# Reshaping a nanobody against a HAD-like domain protein

The target was a HAD-like domain protein: MKIIFLDIDGVLNNAMDIDEHQDVMLNGEYYGFYSPRCVDRLNSLTEKTGASIVLGSVWRSGLTIDEINELFTNMGINAKCIGKTDELHQRWAFRGNEIHKWMIDNKELIGSYYDFRSYVILDDDTDMLMWHNNNYVNCDPEIGMTDRTVSKAQAILNHAPCHDAGQEFI

The starting nanobody, numbered sequentially along its chain, was: DVQLVESGGGVVQPGGSLRLSCVASGYESSITDAGWYRQAPGKEREKVAHINRKGIAYYADSAKGRFTISRDESKNTVYLQMNSLRPEDTAAYYCRARVSDRPAYYWGQGTLVTVSS

Computed backbone of the complex, before any changes:
């Protein structure tokens, strides 16, 4: 199983493409906006890898998984959302802690979190746990998800060398 | 419930400045991310600026270098500082924001900006 832990703000929307952003509706209400170019890159990644999505964005708040998949359809995201991370509070409110908790809670799906390496984190936030560093692709919120992001993420999901010199996974 | 109230619009000469404010009020109404849109007569509504939950600002090409979006958490307010105003900036300006743990955006009622000599 291959998993993308996905943020939306700064990944599927960006400062560069603000004039070309598309609005998205859910249940007849305006919900947010996205860059069609960034969504196309996510779809390229998921088509090449077969990865499923776990949503960690503020966009997940108050939504069921079915509603998130409806939102994805309305944004043109082809991959399936299979879960969302919990929203932690106080000293635990780091993206890396939220991802780590999801992995612990879902061991029936992924096995031990120590052994599960077929995942990538796509996020513009830098608050990851140290042992996630090999599975993290930091997005620049100015540009969002790029073709280099796709190459790095694909290499991580497939355990293959990255041949592109874009943003480096640290 | 949650309300966004815009202010600061008005009539100004070309080259002038205005500061728009958008105040959120209501139960659990802390702004997390916000933006400004505008609509001129006979035109489609367009994005002008956005500030995300991390405080990173995004600008349309028409606004870059002239407009500044900012957020004051202590006042639960988002600002748009508009400098070097041009007649083509004449529009109704709308605030849009998410608040607290709520995923959907709320809209303000709009404030009119007129740039004319």
């Amino acid at each position: 199983m291959k998993i993308i832990f996905l943020d939306i703000d700064g990944v599927l929307n960006n400062a560069m493409d603000i004039d070309e952003h598309q609005d998205v509706m859910l249940n007849g209400e305006y919900y947010g906006f996205y860059s069609p170019r960034c969504v196309d890159r996510l779809n390229s990644l998921t088509e090449k890898t077969g990865a499923s999505i776990v949503l960690g964005s503020v966009w997940r708040s108050g939504l069921t998984i079915d509603e998130i998949n409806e939102l994805f359809t309305n944004m043109g995201i082809n991959a399936k959302c299979i879960g969302k991370t919990d929203e932690l509070h106080q000293r635990w409110a780091f993206r890396g802690n939220e991802i780590h908790k999801w992995m612990i809670d879902n061991k029936e799906l992924i096995g031990s979190y120590y052994d599960f390496r077929s995942y990538v984190i796509l996020d513009d936030d830098t608050d990851m746990l140290m042992w996630h560093n090999n599975n993290y692709v930091n997005c620049d919120p100015e540009i969002g998800m790029t073709d280099r992001t796709v190459s790095k993420a694909q290499a991580i999901l497939n355990h293959a060398p990255c041949h592109d010199a874009g943003q480096e996974f640290i | 419930d949650v309300q966004l109230v815009e202010s600061g619009g008005g009539v100004v000469q070309p080259g002038g400045s205005l500061r728009l404010s958008c105040v959120a009020s209501g139960y659990e109404s802390s702004i997390t991310d916000a933006g400004w849109y505008r609509q001129a007569p006979g035109k489609e509504r367009e994005k002008v600026a956005h500030i995300n939950r991390k405080g990173i600002a995004y600008y349309a090409d028409s606004a870059k270098g002239r407009f500044t979006i900012s957020r004051d958490e202590s006042k639960n307010t988002v600002y748009l500082q508009m400098n070097s105003l041009r007649p083509e900036d004449t529009a109704a300006y709308y605030c849009r924001a998410r608040v607290s743990d709520r995923p959907a955006y709320y809209w303000g009622q709009g404030t009119l900006v007129t740039v004319s000599s």

Every structure and binding outcome here was predicted from computer models of the complex, not measured.

## CDR1 and the contacts around target Phe33

We began with S30T in CDR1, where the binder's Ser30 had no lasting contact with the target. The variant was predicted to be about as good a binder as the parent sequence, the best design so far. Threonine found no steady partner either, so its extra methyl group probably mattered little. Only improvements were carried forward, and serine stayed.

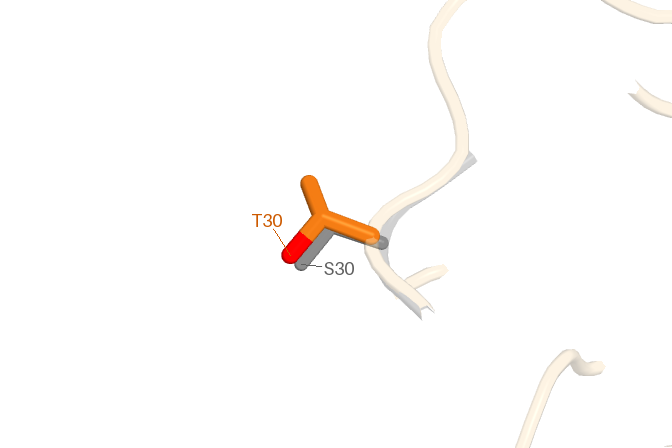
S30T is shown with no target residue in range; close-ups colour old side chains gray, new ones orange and target residues blue. In every panel, a dashed line is a polar contact in that particular model; the text counts only contacts that most of the models share.

Next came R96W/P103I in CDR3. Binder Arg96 had hydrogen-bonded to target Tyr30 and rested against both it and Phe33, while binder Pro103 met target Tyr31 and Ser61. Predicted binding trailed that of the parent sequence. No reliable pose emerged; either bulky replacement may have crowded the surface.

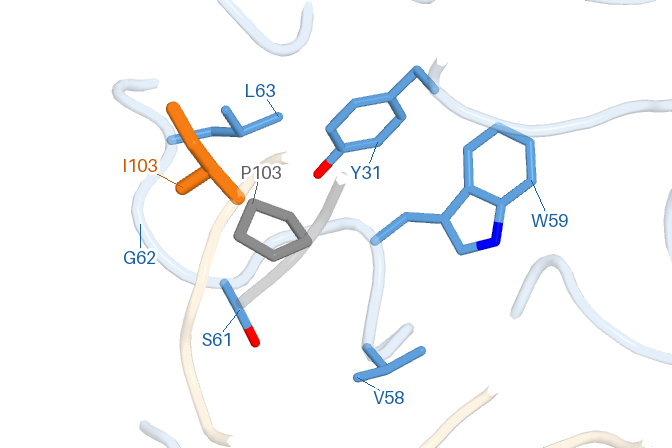
P103I is shown with target Tyr31, Trp59, Ser61 and Leu63.

H50I changed a CDR2 histidine that lay against target Phe33. The computed verdict was reduced binding. The variant's placement was uncertain, but a flat ring plausibly suited that phenylalanine better than a branched aliphatic chain.

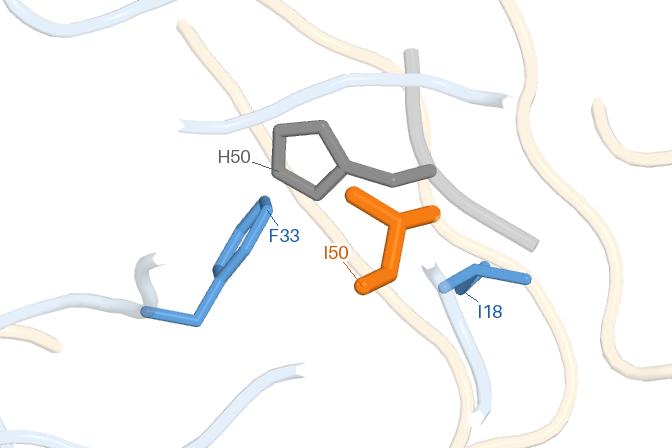
H50I is shown with target Ile18 and Phe33.

## The charged contacts and their neighbours

R53E/I56S altered CDR2, where binder Arg53 sat near the similarly charged target Arg95 and binder Ile56 touched target Pro141. The pair was predicted to make the binder less sticky, and the model settled on no clear arrangement. Glutamate might have complemented Arg95, but target aspartates also lay nearby, and serine offered proline less nonpolar surface. Neither substitution could be singled out.

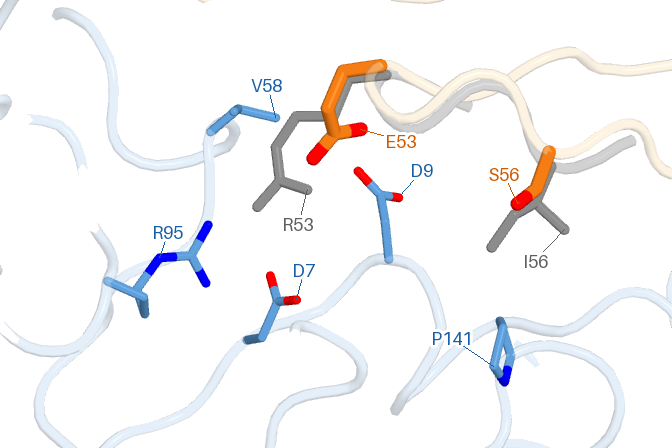
R53E/I56S is shown with target Asp7, Asp9, Val58, Arg95 and Pro141.

R96K/D101K replaced the binder arginine against target Tyr30 and Phe33, along with a CDR3 aspartate close to target Glu87. This variant was modelled as a far worse binder than the parent sequence, with no dependable pose. Lysine at 101 should have relieved a repulsion, so one suspect was the loss of arginine's flat guanidinium group at 96, though this pairing could not establish that.

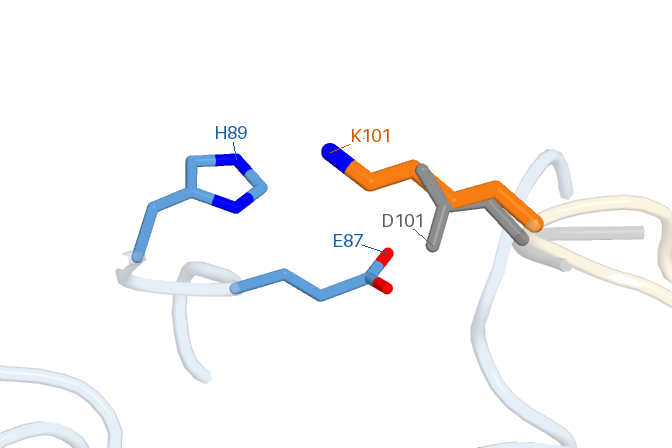
D101K, overlaid on the earlier design's pose, is shown with target Glu87 and His89.

Then came R98L. In CDR3, binder Arg98 had formed a salt bridge with target Asp9 and leaned on Trp59. Predicted binding fell far behind that of the parent sequence. No trustworthy complex resulted, but leucine presumably lacked the reach and polar tip that this partly aromatic, partly polar site favored.

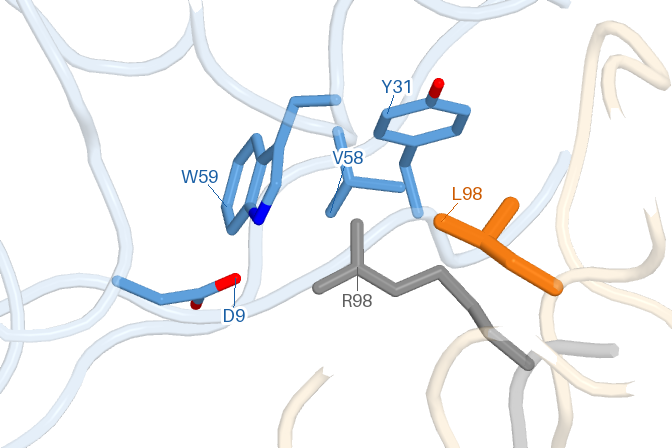
R98L is shown with target Asp9, Tyr31, Val58 and Trp59.

Y105W enlarged a CDR3 ring lying along target Tyr30, Tyr31 and Gly32. The modelled verdict was essentially unchanged binding, so tyrosine stayed. Tryptophan still met both target tyrosines and hydrogen-bonded to the Tyr31 backbone, but binder Arg98 lost target Asp9 and Trp59, and binder Pro103 lost target Ser61. Gains and losses may have cancelled.

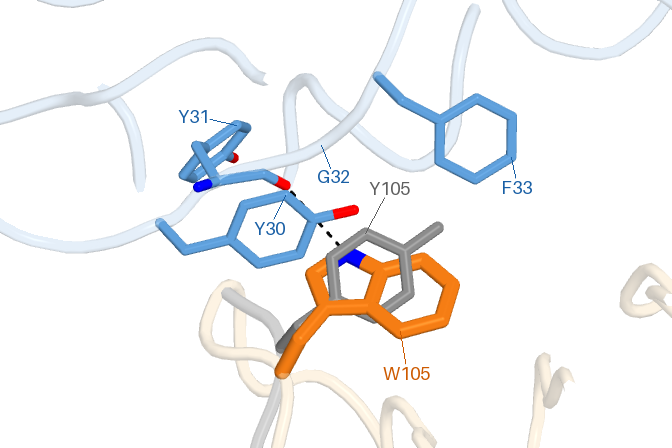
Y105W is shown with target Tyr30, Tyr31, Gly32 and Phe33.

Y59D changed a CDR2 tyrosine that only grazed target Ala15 and Ile18. The substitution was predicted to leave the binder less sticky. Its pose was unresolved, and such faint contacts explained little; the ring may have supported the nanobody's own structure.

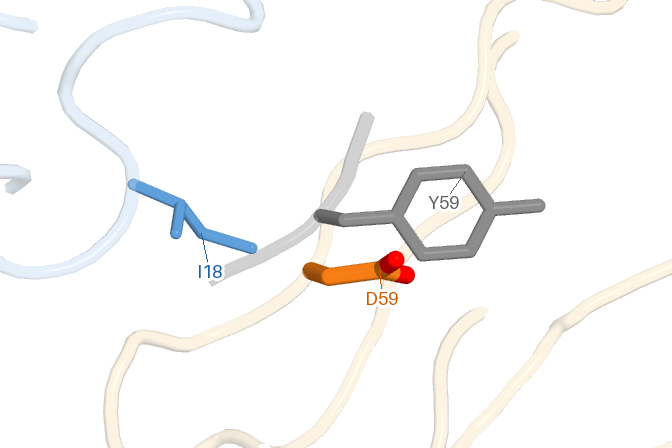
Y59D is shown with target Ile18.

K54D/R96K reversed the charge of binder Lys54, a CDR2 residue salt-bridged to target Asp124 and Asp125, and again replaced the arginine against target Tyr30 and Phe33. The variant was computed to be a worse binder than the parent sequence and could not be placed with confidence. An aspartate facing aspartates probably caused repulsion, although R96K may have contributed.

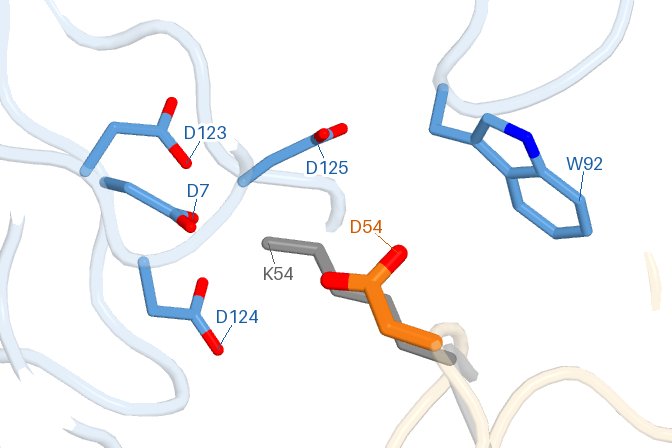
K54D is shown with target Asp7, Asp123, Asp124 and Asp125.

D101I removed the binder's negative charge near target Glu87. Predicted binding resembled that of the parent sequence, and the substitution was not kept. Isoleucine made no persistent contact. Elsewhere, binder Lys54 gained a salt bridge to target Asp7, and binder Asp33 no longer sat close to target Asp9. Easing these repulsions apparently bought little.

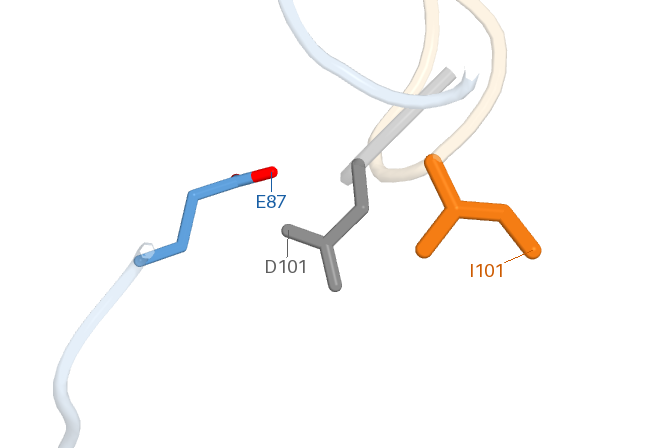
D101I is shown with target Glu87.

## The target's Tyr30 strand and the CDR2 flank

V99T/Y105F combined two CDR3 substitutions: binder Val99 had no steady partner, while Tyr105 lay along target Tyr30, Tyr31 and Gly32. The predicted verdict was improved binding, and this variant became the parent sequence.

Thr99 remained without a stable contact. Phe105 nestled against target Tyr31 and Gly32 and made a main-chain hydrogen bond with Tyr30. Binder Arg96 gained a salt bridge to target Asp23, and binder Asp101 was no longer near target Glu87. The loop may have settled better along the strand, but neither substitution was tested alone.

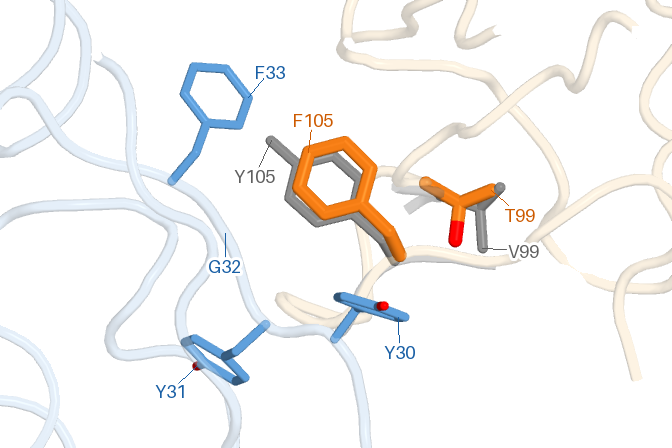
V99T/Y105F is shown with target Tyr30, Tyr31, Gly32 and Phe33.

A57L enlarged a CDR2 alanine that just brushed target Ala15. It was predicted to render the binder far less sticky, and no convincing pose was found. The contacts did not account for so large a drop; leucine perhaps disturbed the loop between binder Ile56 and Tyr58.

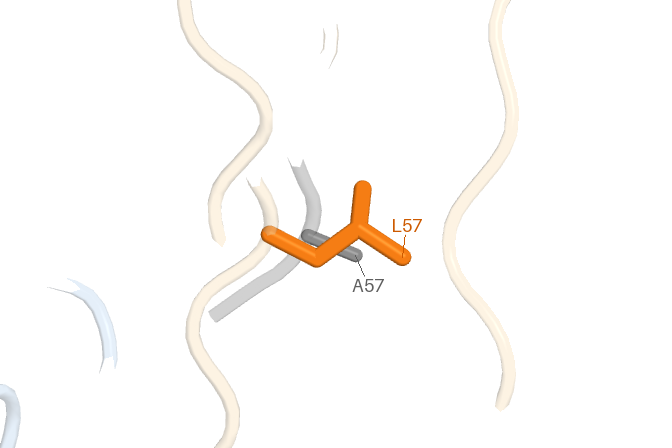
A57L is overlaid on the earlier design's pose, with no target residue close enough to draw.

H50I/R53E changed the binder histidine against target Phe33 and an arginine that now only skimmed target Val58. The variant was modelled as a far worse binder than the parent sequence, with an indeterminate pose. H50I alone had already hurt in the starting design, and glutamate near target aspartates may have compounded that.

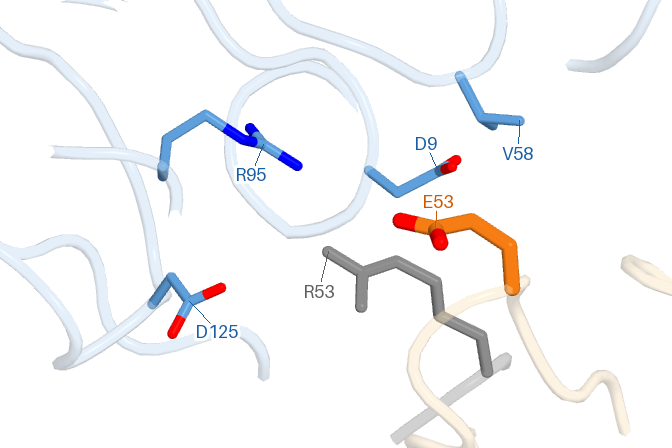
R53E is shown with target Asp9, Val58, Arg95 and Asp125.

D33K/Y58S replaced binder Asp33, in CDR1 near the like-charged target Asp9, and binder Tyr58, in CDR2 against target Asn14 and Ala15. Predicted binding lagged far behind that of the parent sequence. Without a secure pose, we could only infer that losing the ring, accommodating lysine, or both outweighed any electrostatic benefit.

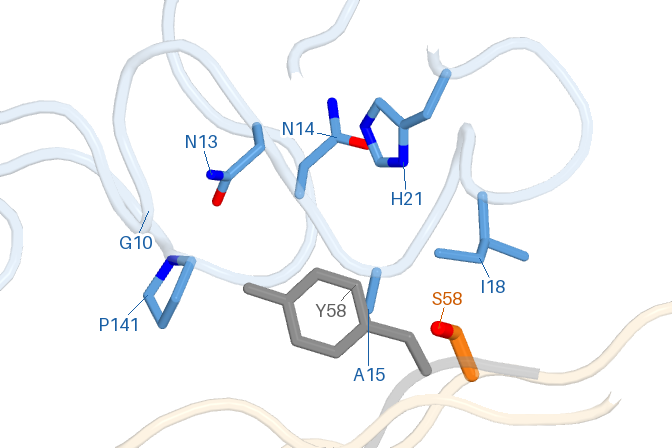
Y58S is shown with target Asn13, Asn14, Ala15 and Ile18.

## CDR3 beside target Tyr31

Y58I/A104K again replaced the binder tyrosine against target Asn14 and Ala15, together with CDR3 Ala104, which was tucked against target Glu29 and Tyr31. The computed verdict was sharply reduced binding, and the geometry was uncertain. Lysine could in principle have paired with Glu29 but may not have fitted, and isoleucine lacked tyrosine's ring and hydroxyl.

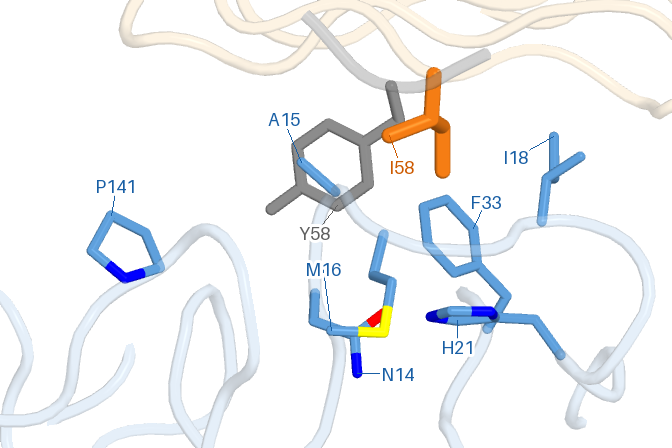
Y58I is shown with target Asn14, Ala15, Ile18 and Phe33.

A104Y changed that same binder alanine, beside target Glu29 and Tyr31, on its own. It was predicted to make the binder much less sticky. No well-defined complex emerged, and the likely reading was too little room for a ring.

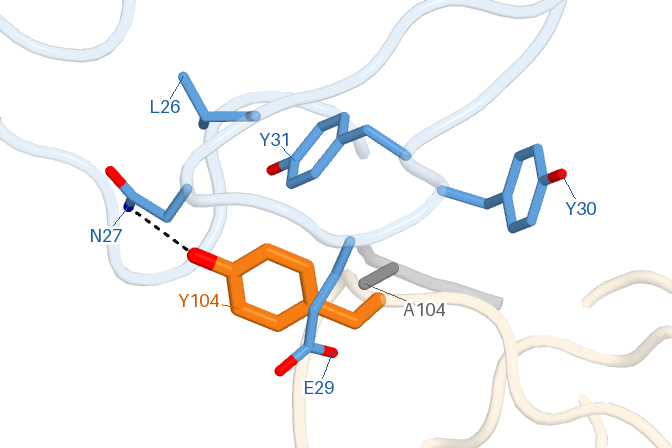
A104Y is shown with target Glu29, Tyr30 and Tyr31.

A104G instead removed the methyl group that met target Glu29 and Tyr31. The variant was predicted to be a worse binder than the parent sequence. Glycine made only glancing contact with target residues 29 to 31. Binder Tyr58 gained a hydrogen bond to target Asn13, but binder Arg98 lost its salt bridge to target Asp9 and binder Pro103 left target Trp59. Alanine probably filled a shallow space and steadied the loop.

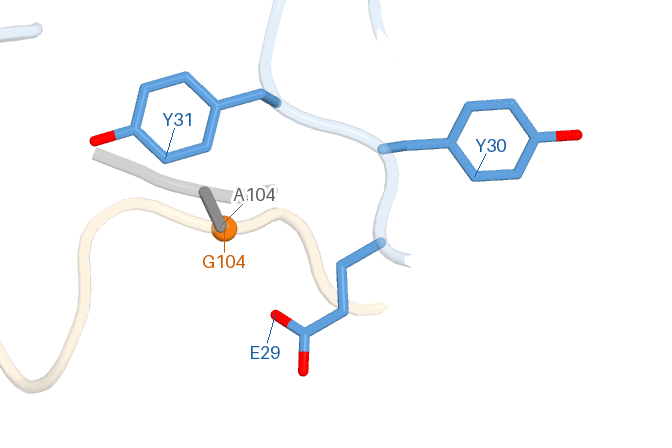
A104G is shown with target Glu29, Tyr30 and Tyr31.

P103A replaced the CDR3 proline resting against target Tyr31, Trp59 and Ser61. Predicted binding far surpassed that of the parent sequence, and the substitution was kept. Alanine retained those neighbours, reached target Leu63 and formed a main-chain hydrogen bond with Ser61. Unlike proline, it had an amide hydrogen to donate, a plausible source of the gain. Its small size may also have mattered, since isoleucine had brought no improvement here, albeit alongside R96W.

Elsewhere, binder Lys54 bridged to target Asp7, binder Tyr58 hydrogen-bonded to target Asn13, and binder Arg98 met target Val58. Binder Arg96 gave up its bridge to target Asp23, and binder Phe105 its contact with target Gly32.

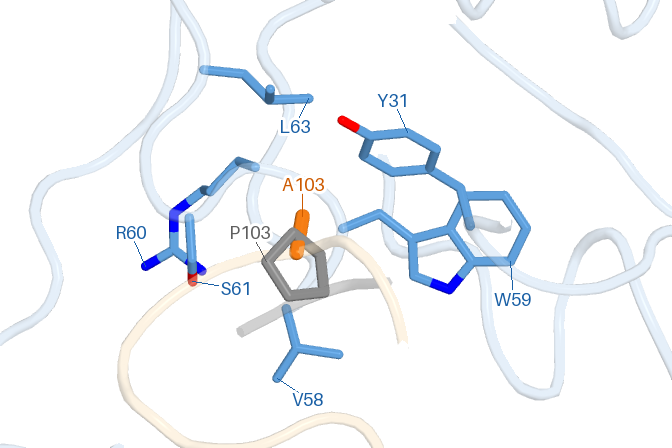
P103A is shown with target Tyr31, Trp59, Ser61 and Leu63.

## The interface as a whole

The best design carried V99T/P103A/Y105F. It had a confidently modelled interface and was predicted to bind far better than the starting nanobody.

Its sequence was: DVQLVESGGGVVQPGGSLRLSCVASGYESSITDAGWYRQAPGKEREKVAHINRKGIAYYADSAKGRFTISRDESKNTVYLQMNSLRPEDTAAYYCRARTSDRAAFYWGQGTLVTVSS

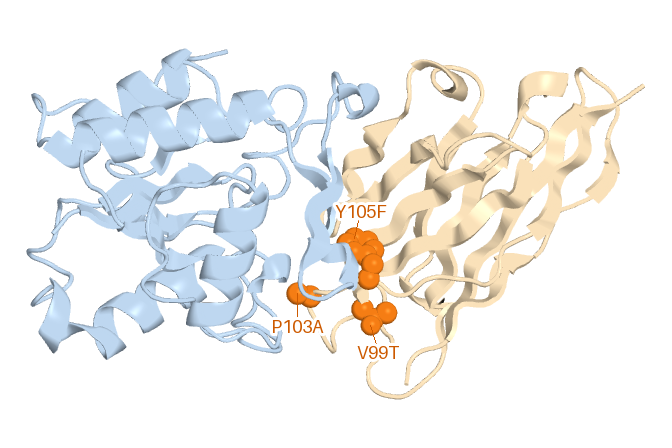
The final complex is shown with the target pale blue, the binder pale orange and the substituted side chains as orange spheres.

The predictions favored a close-fitting CDR3 with main-chain hydrogen bonds to target Tyr30 and Ser61. That meant alanine at binder positions 103 and 104 and an aromatic ring at 105, with phenylalanine favored in the company of Thr99. Arginine was preferred at 98, against target Val58 and Trp59 and hydrogen-bonded to the Tyr31 backbone; its early salt bridge to Asp9 proved dispensable.

In CDR2, the models favored His50 against target Phe33, a small residue at 57 and tyrosine at 59. Evidence from paired substitutions, and therefore less certain, supported keeping binder Lys54 among the target's aspartates, binder Tyr58 against target residues 13 to 15, and binder Arg96 against target Tyr30. The framework, left unchanged, supplied Tyr37 to target Tyr30 and Lys47 to target Asp23.

The predictions argued against bulk at binder positions 57 and 104, glycine at 104, and aliphatic replacements for His50 or Arg98. They also gave no support to reversing a charge merely because a like charge lay nearby: every variant containing such a reversal fared worse, though each also carried another substitution.